The target was dihydrodipicolinate reductase from Pseudooceanicola antarcticus, possibly a single domain of it.

Target sequence: MCQTTSSALPTPIATVALAMSLLSTIPAPAGAEDFLPIETRADFLDLVDGAKLTTLGMTLYIRSDGRITGTAYGARLRGEWEWSDAYFCRTLSWGGQNLPLNCHSVTLLSRTLRMTEQEGQGTFVDFFLQN

Starting minibinder: MLSPEARRLLRELVRLLRRLKRATDPAARRQLARQAVAVARQMFREAGDPEVAQIADRKVMEVIINDPELKREAFRHQMGGQ

This is the structural model for those sequences.
Amino acid sequence: MCQTTSSALPTPIATVALAMSLLSTIPAPAGAEDFLPIETRADFLDLVDGAKLTTLGMTLYIRSDGRITGTAYGARLRGEWEWSDAYFCRTLSWGGQNLPLNCHSVTLLSRTLRMTEQEGQGTFVDFFLQN
Amino acid sequence: MLSPEARRLLRELVRLLRRLKRATDPAARRQLARQAVAVARQMFREAGDPEVAQIADRKVMEVIINDPELKREAFRHQMGGQ
């Protein structure tokens, strides 16, 4: 009955953190994505408070009191936001349409602020920051 | 001034907007508006410069500003993201 030695699985090292550690140090591929995460409310407000955010057909202002104001396609845009965990969570109303609460990951490259819905798993909109 | 890719996108945008102005079927008009918005958003990503992106913005607005249904379609497509 040979059951003893074969059951001595060395689960140990092989499995685990070592490989992941080494992989995380590999340099990014050429042309790598340069957007950097904005992960706190304070860092977010440092970027957007007092700034005009523009994208196709829209101008937004994100206010420190939790309001969103602006225009979209020539009509008034309003909303509310809060920072939850690492996400910008907002509602919007415009032209009789209401967009429900959606939490976005926020990333920055130079003056481009990228908001990616569904906590970074959805589509994104790029805003130019203009002060 | 424009990158080669931005110039290609601008030509595509102008073509879509010309078709939109001539279309009469409401469903075709909505589809063309969605396509034009998608191309214009791609131009925003390619520009890196707000002034270039504003060219796309002006062209889209000139065509849809007086059509409430197309504005609603554009807004929903852009911000509704589903």
């Amino acid at each position: 009955m040979c059951q003893t030695t074969s059951s001595a699985l060395p689960t140990p090292i092989a499995t685990v953190a070592l490989a992941m550690s080494l992989l995380s140090t590999i340099p990014a591929p050429a042309g790598a994505e340069d957007f950097l995460p904005i992960e706190t409310r304070a860092d977010f407000l440092d970027l957007v408070d007092g700034a005009k955010l523009t994208t196709l057909g829209m101008t937004l202002y994100i206010r420190s009191d939790g309001r969103i104001t602006g225009t979209a396609y020539g009509a008034r845009l309003r909303g509310e936001w809060e920072w939850s965990d690492a996400y910008f969570c907002r509602t919007l109303s415009w032209g009789g349409q209401n967009l429900p609460l959606n939490c976005h990951s926020v990333t920055l490259l130079s003056r481009t602020l990228r908001m990616t819905e569904q906590e970074g798993q959805g589509t994104f909109v790029d805003f130019f920051l203009q002060n | 001034m424009l990158s080669p890719e931005a110039r290609r996108l601008l030509r595509e945008l102008v073509r879509l907007l010309r078709r939109l102005k001539r279309a009469t079927d409401p469903a075709a008009r909505r589809q063309l508006a969605r396509q034009a918005v998608a191309v214009a958003r791609q131009m925003f990503r390619e520009a890196g410069d707000p002034e270039v992106a504003q060219i796309a913005d002006r062209k889209v607005m000139e065509v849809i500003i007086n059509d409430p249904e197309l504005k609603r379609e554009a807004f929903r497509h852009q911000m509704g993201g589903q």

All structures and binding effects described here were predicted by computation, and none was measured.

With M79F+G80R+Q82H, predicted binding weakened relative to the starting sequence, which remained the working design. In the binder's fourth helix, Met79 had rested against target Met58, and Phe79 also reached target Leu92 and Leu99. Position 80 still only grazed target Glu117, and position 82 stayed free. The broader hydrophobic contact left the decline unexplained.

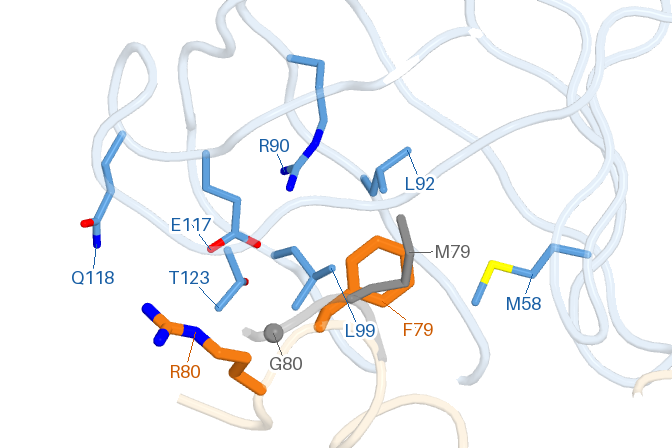
M79F and G80R near target Met58, Leu92, Leu99 and Glu117, with old side chains gray, new ones orange and target residues blue. Only one of the repeated predictions is pictured each time, with dashes for its possible hydrogen bonds; the text goes by what most predictions agree on, which may be fewer bonds.

The predicted effect of I65D+F75L+G81R on binding was strongly detrimental, and the variant had no reliable pose. Binder Phe75 had filled a hydrophobic patch formed by target Met58, Ala72, Tyr73, Leu77, Trp94 and Leu99, whereas Ile65 and Gly81 were peripheral. A smaller leucine may have underfilled that patch, although the two new charges could also have contributed.

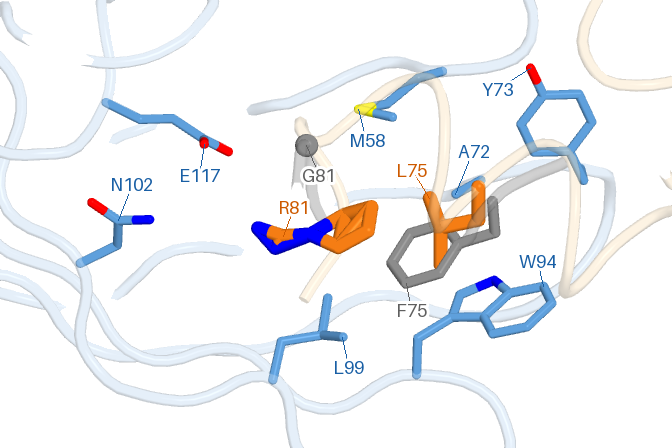
F75L and G81R with target Met58, Tyr73, Trp94, Leu99 and Glu117.

For binding to the target, M61Y+K71R+G81A was predicted to be very harmful. In the third helix, Met61 had packed against target Tyr73, but Tyr61 only brushed it and Gly74. Arg71 kept the lysine's packing on target Tyr73 and added a hydrogen bond to its backbone, while Ala81 remained marginal. Looser packing at 61 was one possible cause.

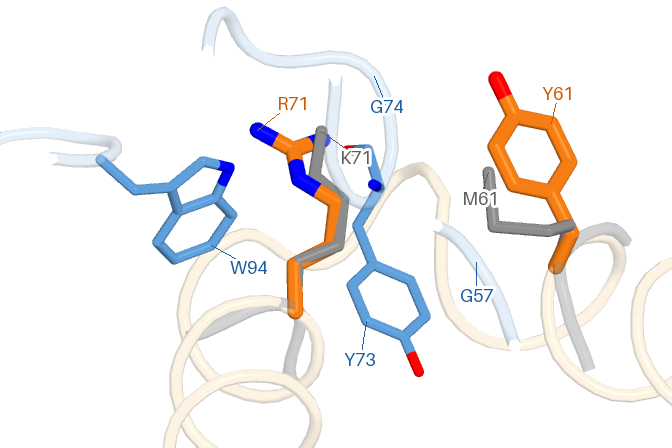
K71R and M61Y beside target Tyr73 and Gly74.

Predicted binding by the F44N+K71W+Q82L variant fell far behind that of the working design. Phe44, in the second helix, had covered target Thr55, Leu56 and Phe128; the small, polar Asn44 made no lasting contact. Binder Ala40 and Arg45 lost their packing too, and Asp57 traded its hydrogen bond to target Gly57 for contact with Leu56. Trp71 gained target Trp94 and Leu82 gained Leu99, apparently too little to compensate.

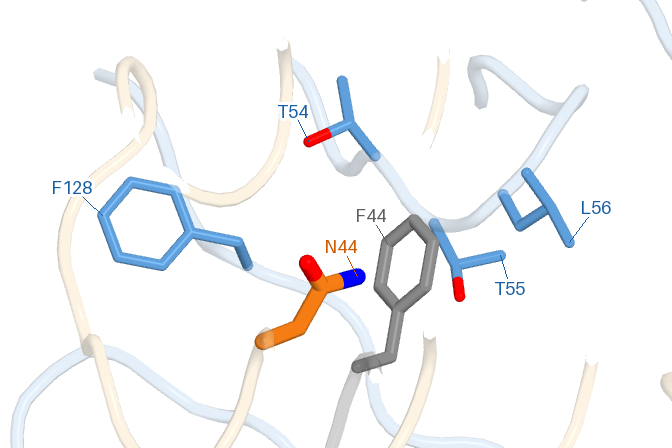
F44N facing target Thr55, Leu56 and Phe128.

With G48A+K71Y+Q78Y, predicted binding dropped sharply, leaving the binder's placement uncertain. Gln78 had hydrogen-bonded to target Tyr73 and the Leu56 backbone while packing on Leu56 and Met58. A rigid tyrosine would struggle to copy that arrangement. The variant also replaced Lys71, beside target Tyr73, and the loop residue Gly48, near target Phe128, so the cause was not isolated.

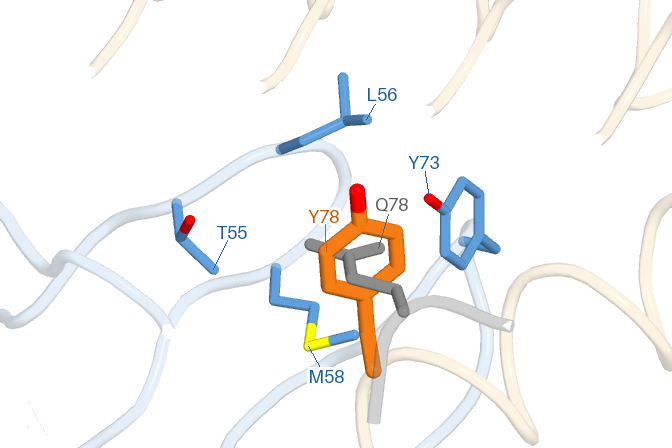
Q78Y laid onto the earlier design's pose, with target Leu56, Met58 and Tyr73.

The predicted effect of R41M on binding was favorable, and this variant became the working design. Arg41, in the second helix, had donated a hydrogen bond to the backbone of target Phe124. Met41 instead packed against target Leu56 and Val125, and binder Lys71 gained a hydrogen bond to the target's Tyr73 backbone. A flexible, nonpolar side chain probably suited the surface around Leu56 better than a charge that was costly to shield from water.

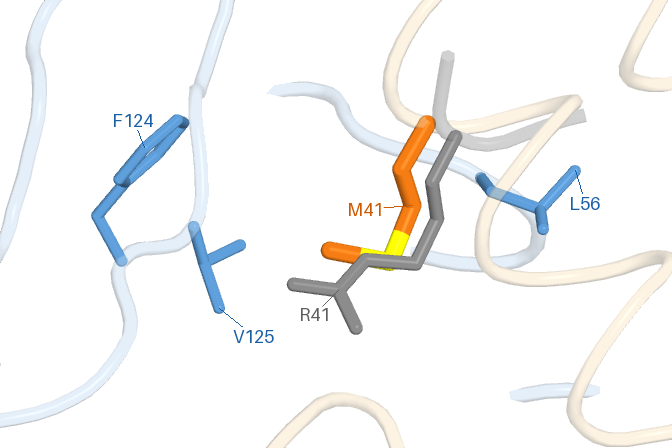
R41M with target Leu56, Phe124 and Val125.

For binding to the target, A27E+F44L+G80S was predicted to be highly detrimental, and no dependable pose emerged. Binder Phe44 had lain against target Thr55 and Leu56, Gly80 had skimmed target Leu99 and Glu117, and Ala27 had been away from the interface. Leucine preserved the hydrophobic character of position 44, and the old contacts did not reveal which change mattered.

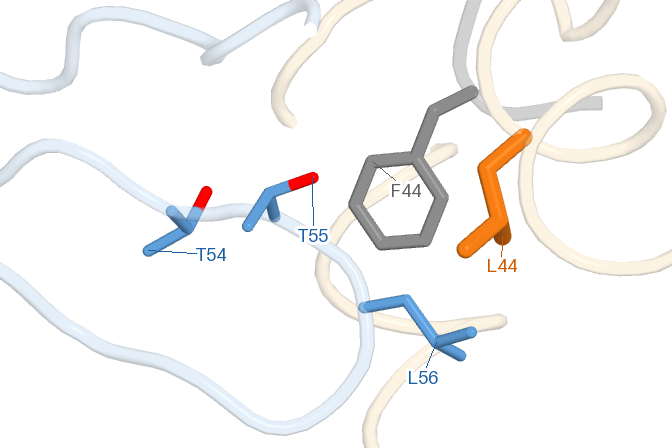
F44L laid onto the earlier design's pose, near target Thr55 and Leu56.

Predicted binding by the V37Y+M61Y+R72K variant trailed that of the working design by a wide margin. Tyr37 added target Tyr73 to the valine's contact with Leu56, Tyr61 stayed on Tyr73, and Lys72 added target Trp94 to the arginine's contact with Gln97. However, binder Met41 lost target Val125, and Phe75 lost Tyr73. Two new rings around Tyr73 may have crowded the existing packing.

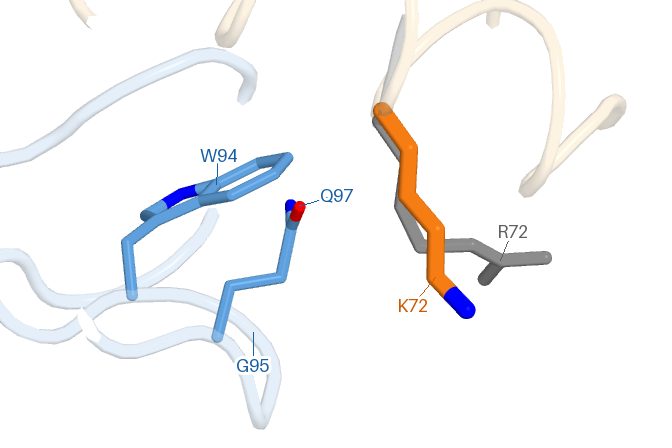
R72K alongside target Trp94 and Gln97.

With A40M+I65V+R76S, predicted binding weakened greatly, and the binder adopted a different pose. Met40 still contacted target Leu56, as the alanine had. Ser76 gave up the arginine's hydrogen bond to target Gln97, and Val65 lost a faint contact with target Tyr73. Extra bulk at 40 could have pushed the second helix aside, though the missing hydrogen bond offered another explanation.

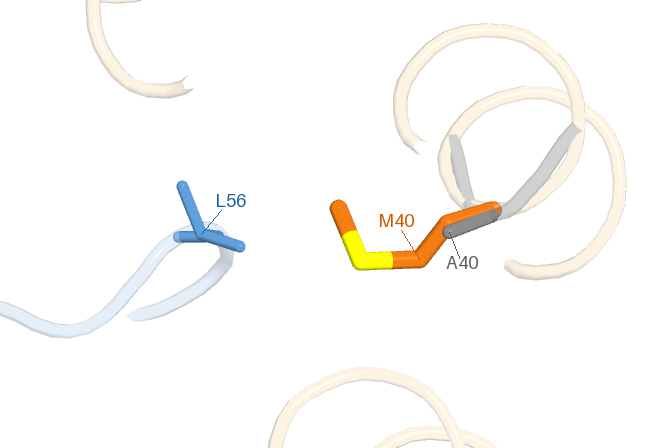
A40M at target Leu56, with the old binder laid onto the new pose.

The predicted effect of R45K+I65R+M79R on binding was severely detrimental, with no convincing pose. In the working design, Met79 nestled among target Met58, Leu92, Val125 and Phe127, and its backbone hydrogen-bonded to target Arg90. Arginine would bring a positive charge into this greasy site, close to another. Lys45 retained the like charge near target Arg114, and Arg65 replaced a residue at the edge of the interface.

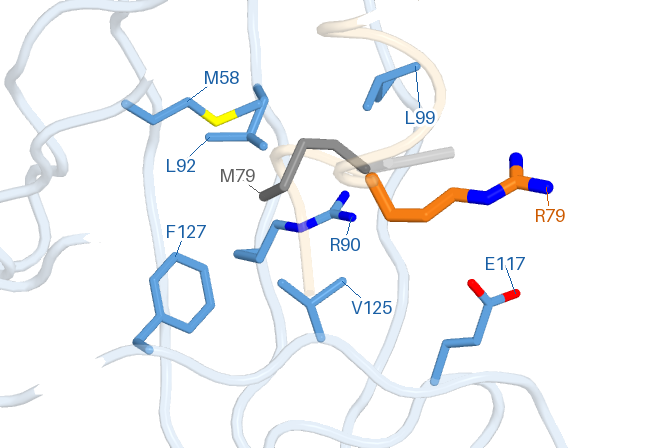
M79R laid onto the earlier design's pose, among target Met58, Arg90, Leu92, Val125 and Phe127.

For binding to the target, M79E alone was predicted to be very damaging, and the binder could not be placed with confidence. Glutamate might have paired with target Arg90, but the methionine's hydrogen bond there had come from its backbone. Its side chain had faced hydrophobic residues, where burying a carboxylate was probably too costly.

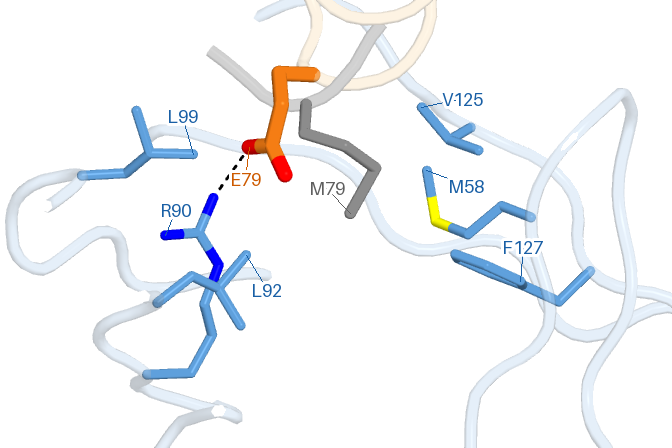
M79E with target Met58, Arg90, Leu92, Val125 and Phe127.

Predicted binding by the D49I+F75Y+Q78T variant lagged far behind that of the working design, and its pose was unresolved. Tyr75 would add a hydroxyl to the hydrophobic patch around target Trp94 and Leu99. Thr78 was probably too short to bridge target Leu56 and Tyr73 as glutamine had. Either could have hurt, while the loop residue Asp49 had only grazed target Phe128.

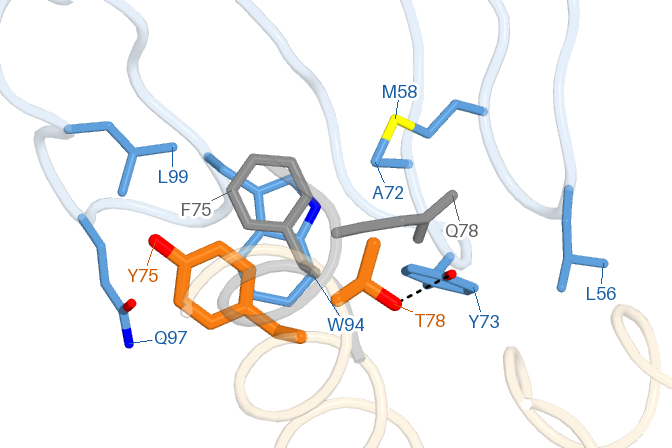
F75Y and Q78T with target Leu56, Met58, Tyr73, Trp94 and Leu99.

With K71F, predicted binding weakened drastically, and no trustworthy pose remained. Binder Lys71 had laid its chain against target Tyr73 and hydrogen-bonded to that residue's backbone. A phenyl ring lacked both the donor and the flexibility. Since the Arg71 variant had made that bond and still fared badly, lysine's slender shape may have mattered too, although arginine was never tested alone.

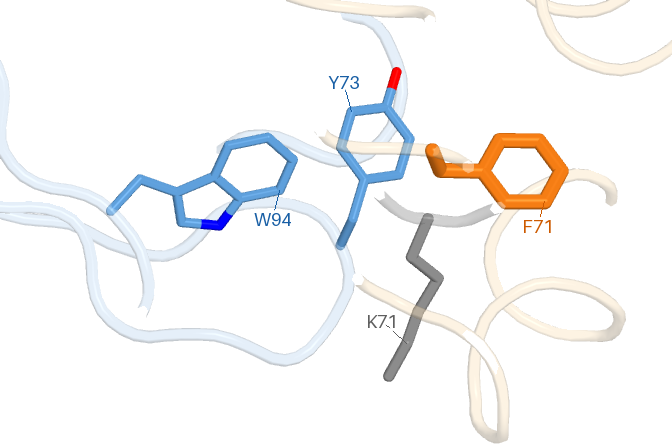
K71F next to target Tyr73 and Trp94.

The predicted effect of D49G+P50G+F75Y on binding was strongly unfavorable, again without a settled pose. Binder Asp49 and Pro50 had made only glancing contacts around target Phe128, but two glycines could have loosened the start of the third helix. Tyr75 once more put a polar group where phenylalanine had met a largely nonpolar surface. The two effects could not be separated.

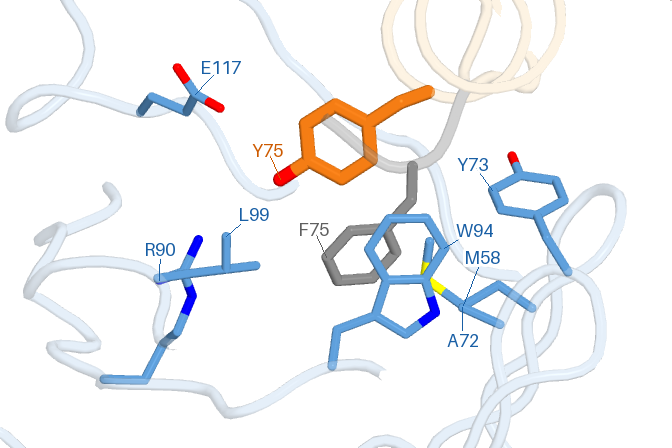
F75Y among target Met58, Ala72, Tyr73, Trp94 and Leu99.

For binding to the target, A74D+F75Q+R76M was predicted to be deeply detrimental, and no firm pose was found. Aspartate placed a charge where Ala74 had packed on target Tyr73, glutamine removed the central ring at 75, and methionine could not replace Arg76's hydrogen bond to target Gln97. Together they probably undid much of the fourth helix's fit.

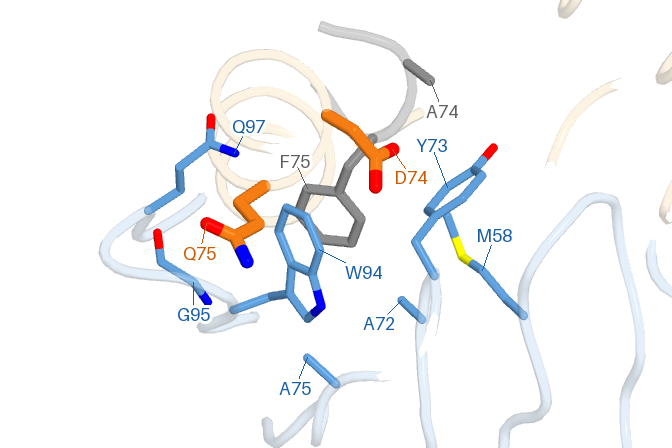
F75Q and A74D laid onto the earlier design's pose, near target Met58, Tyr73 and Trp94.

Predicted binding by the Q31R+V52A+I65G variant surpassed that of the working design, and all three changes were carried forward. Binder positions 31 and 52 made no steady target contact before or after, and Gly65 brushed target Tyr73 as isoleucine had. Binder Lys71 gained packing on target Trp94 but lost its backbone hydrogen bond to Tyr73, while Ile64 and Phe75 lost their packing on Tyr73. These shifts did not readily explain the gain, but suggested that Lys71's hydrogen bond was dispensable.

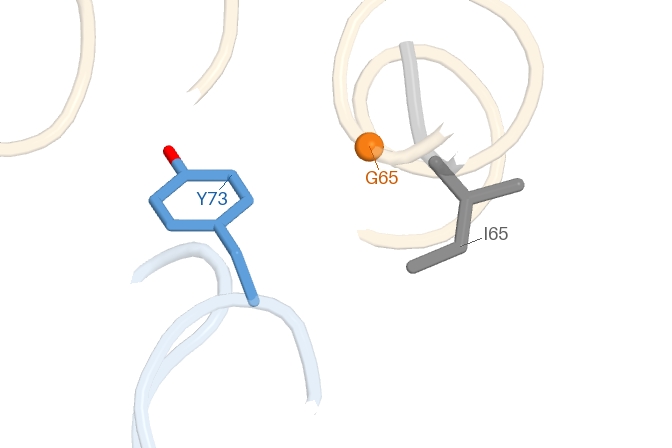
I65G beside target Tyr73.

With Q78R, predicted binding weakened substantially relative to the working design. Arg78 kept the glutamine's hydrogen bonds to target Tyr73 and the Leu56 backbone, added one to Thr55, and packed on Leu56 and Met58 rather than Met58 and Tyr73. Binder Ile64, Lys71 and Phe75 recovered their contacts with Tyr73, though Met79 lost target Phe127. The richer contacts did not account for the result; partly burying a longer, charged side chain may have outweighed them.

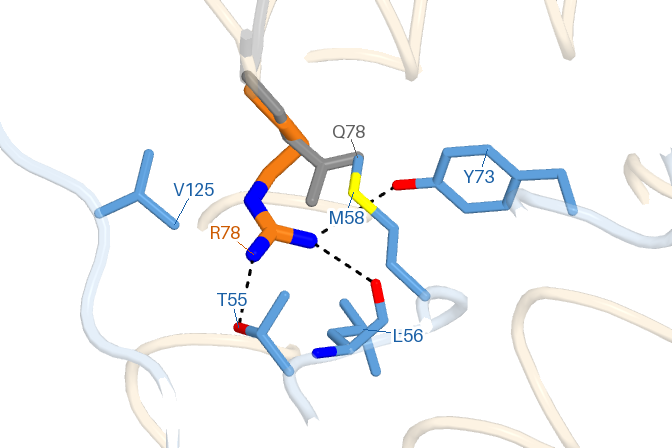
Q78R with target Thr55, Leu56, Met58 and Tyr73.

The predicted effect of F44L+K59L+G80S on binding was favorable, and the variant became the working design. Phe44 had been packing on target Thr55 and Phe128; Leu44 packed on Leu56 and Phe128, and neighboring binder Arg45 gained a salt bridge to target Asp126. Leu59 stayed off the interface, and Ser80 remained peripheral. Because F44L and G80S had also appeared in a poor variant, their value may have depended on K59L or the intervening changes, or A27E may have caused that earlier decline.

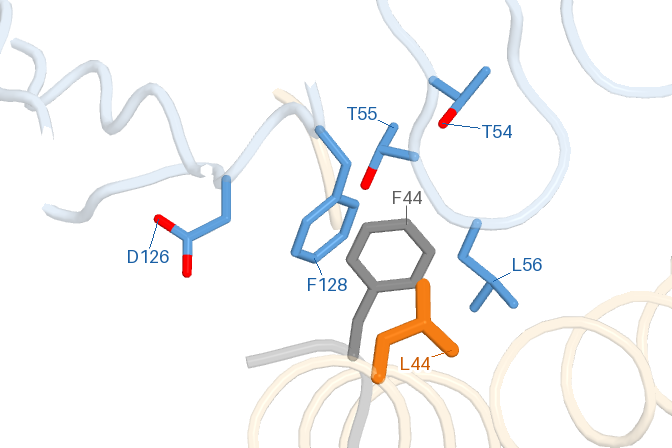
F44L near target Thr55, Leu56, Asp126 and Phe128.

This was the best design overall, carrying Q31R+R41M+F44L+V52A+K59L+I65G+G80S. Its predicted binding was far better than that of the starting sequence, and its interface was modelled with confidence.

Final minibinder: MLSPEARRLLRELVRLLRRLKRATDPAARRRLARQAVAVAMQMLREAGDPEAAQIADRLVMEVIGNDPELKREAFRHQMSGQ

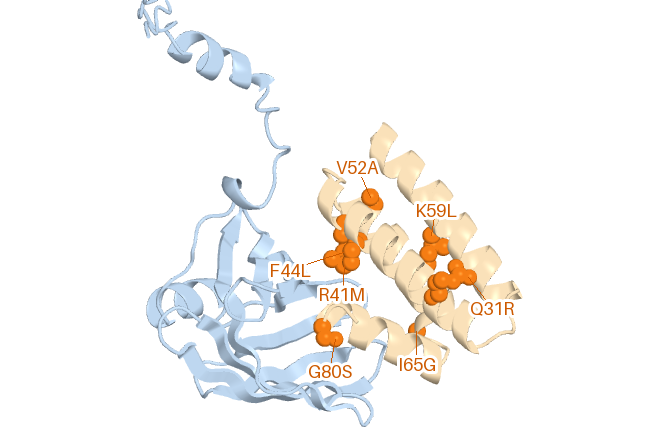
The whole final complex, with the target pale blue, the binder pale orange and side chains that differ from the start as orange spheres.

Overall, the predictions favored nonpolar cover for target Leu56, supplied by binder Val37, Ala40, Met41, Leu44 and Val60, with methionine at 41 the only change shown to help on its own. On the fourth helix, they favored Phe75 against target Met58, Ala72, Leu77, Trp94 and Leu99, and Met79 against target Met58, Leu99 and Phe127. Every variant replacing Phe75 fared badly, though each carried other changes. Target Tyr73 was best served by binder Met61, a slender Lys71, a small Ala74 and a neutral Gln78, whose amide linked it to the target's Leu56 backbone. Around this core, binder Arg45 paired with target Asp126, Asp57 hydrogen-bonded to the target's Gly57 backbone, and Arg72 lay against target Trp94 and Gln97.

The predictions argued most directly against glutamate at binder position 79, arginine at 78 and phenylalanine at 71. Combined changes also cast doubt on arginine at 79, a small polar residue at 44, and added bulk at 37, 40 or 61. Extra contacts often accompanied weaker predicted binding, so well-fitting, uncharged side chains in the core were the safer choice.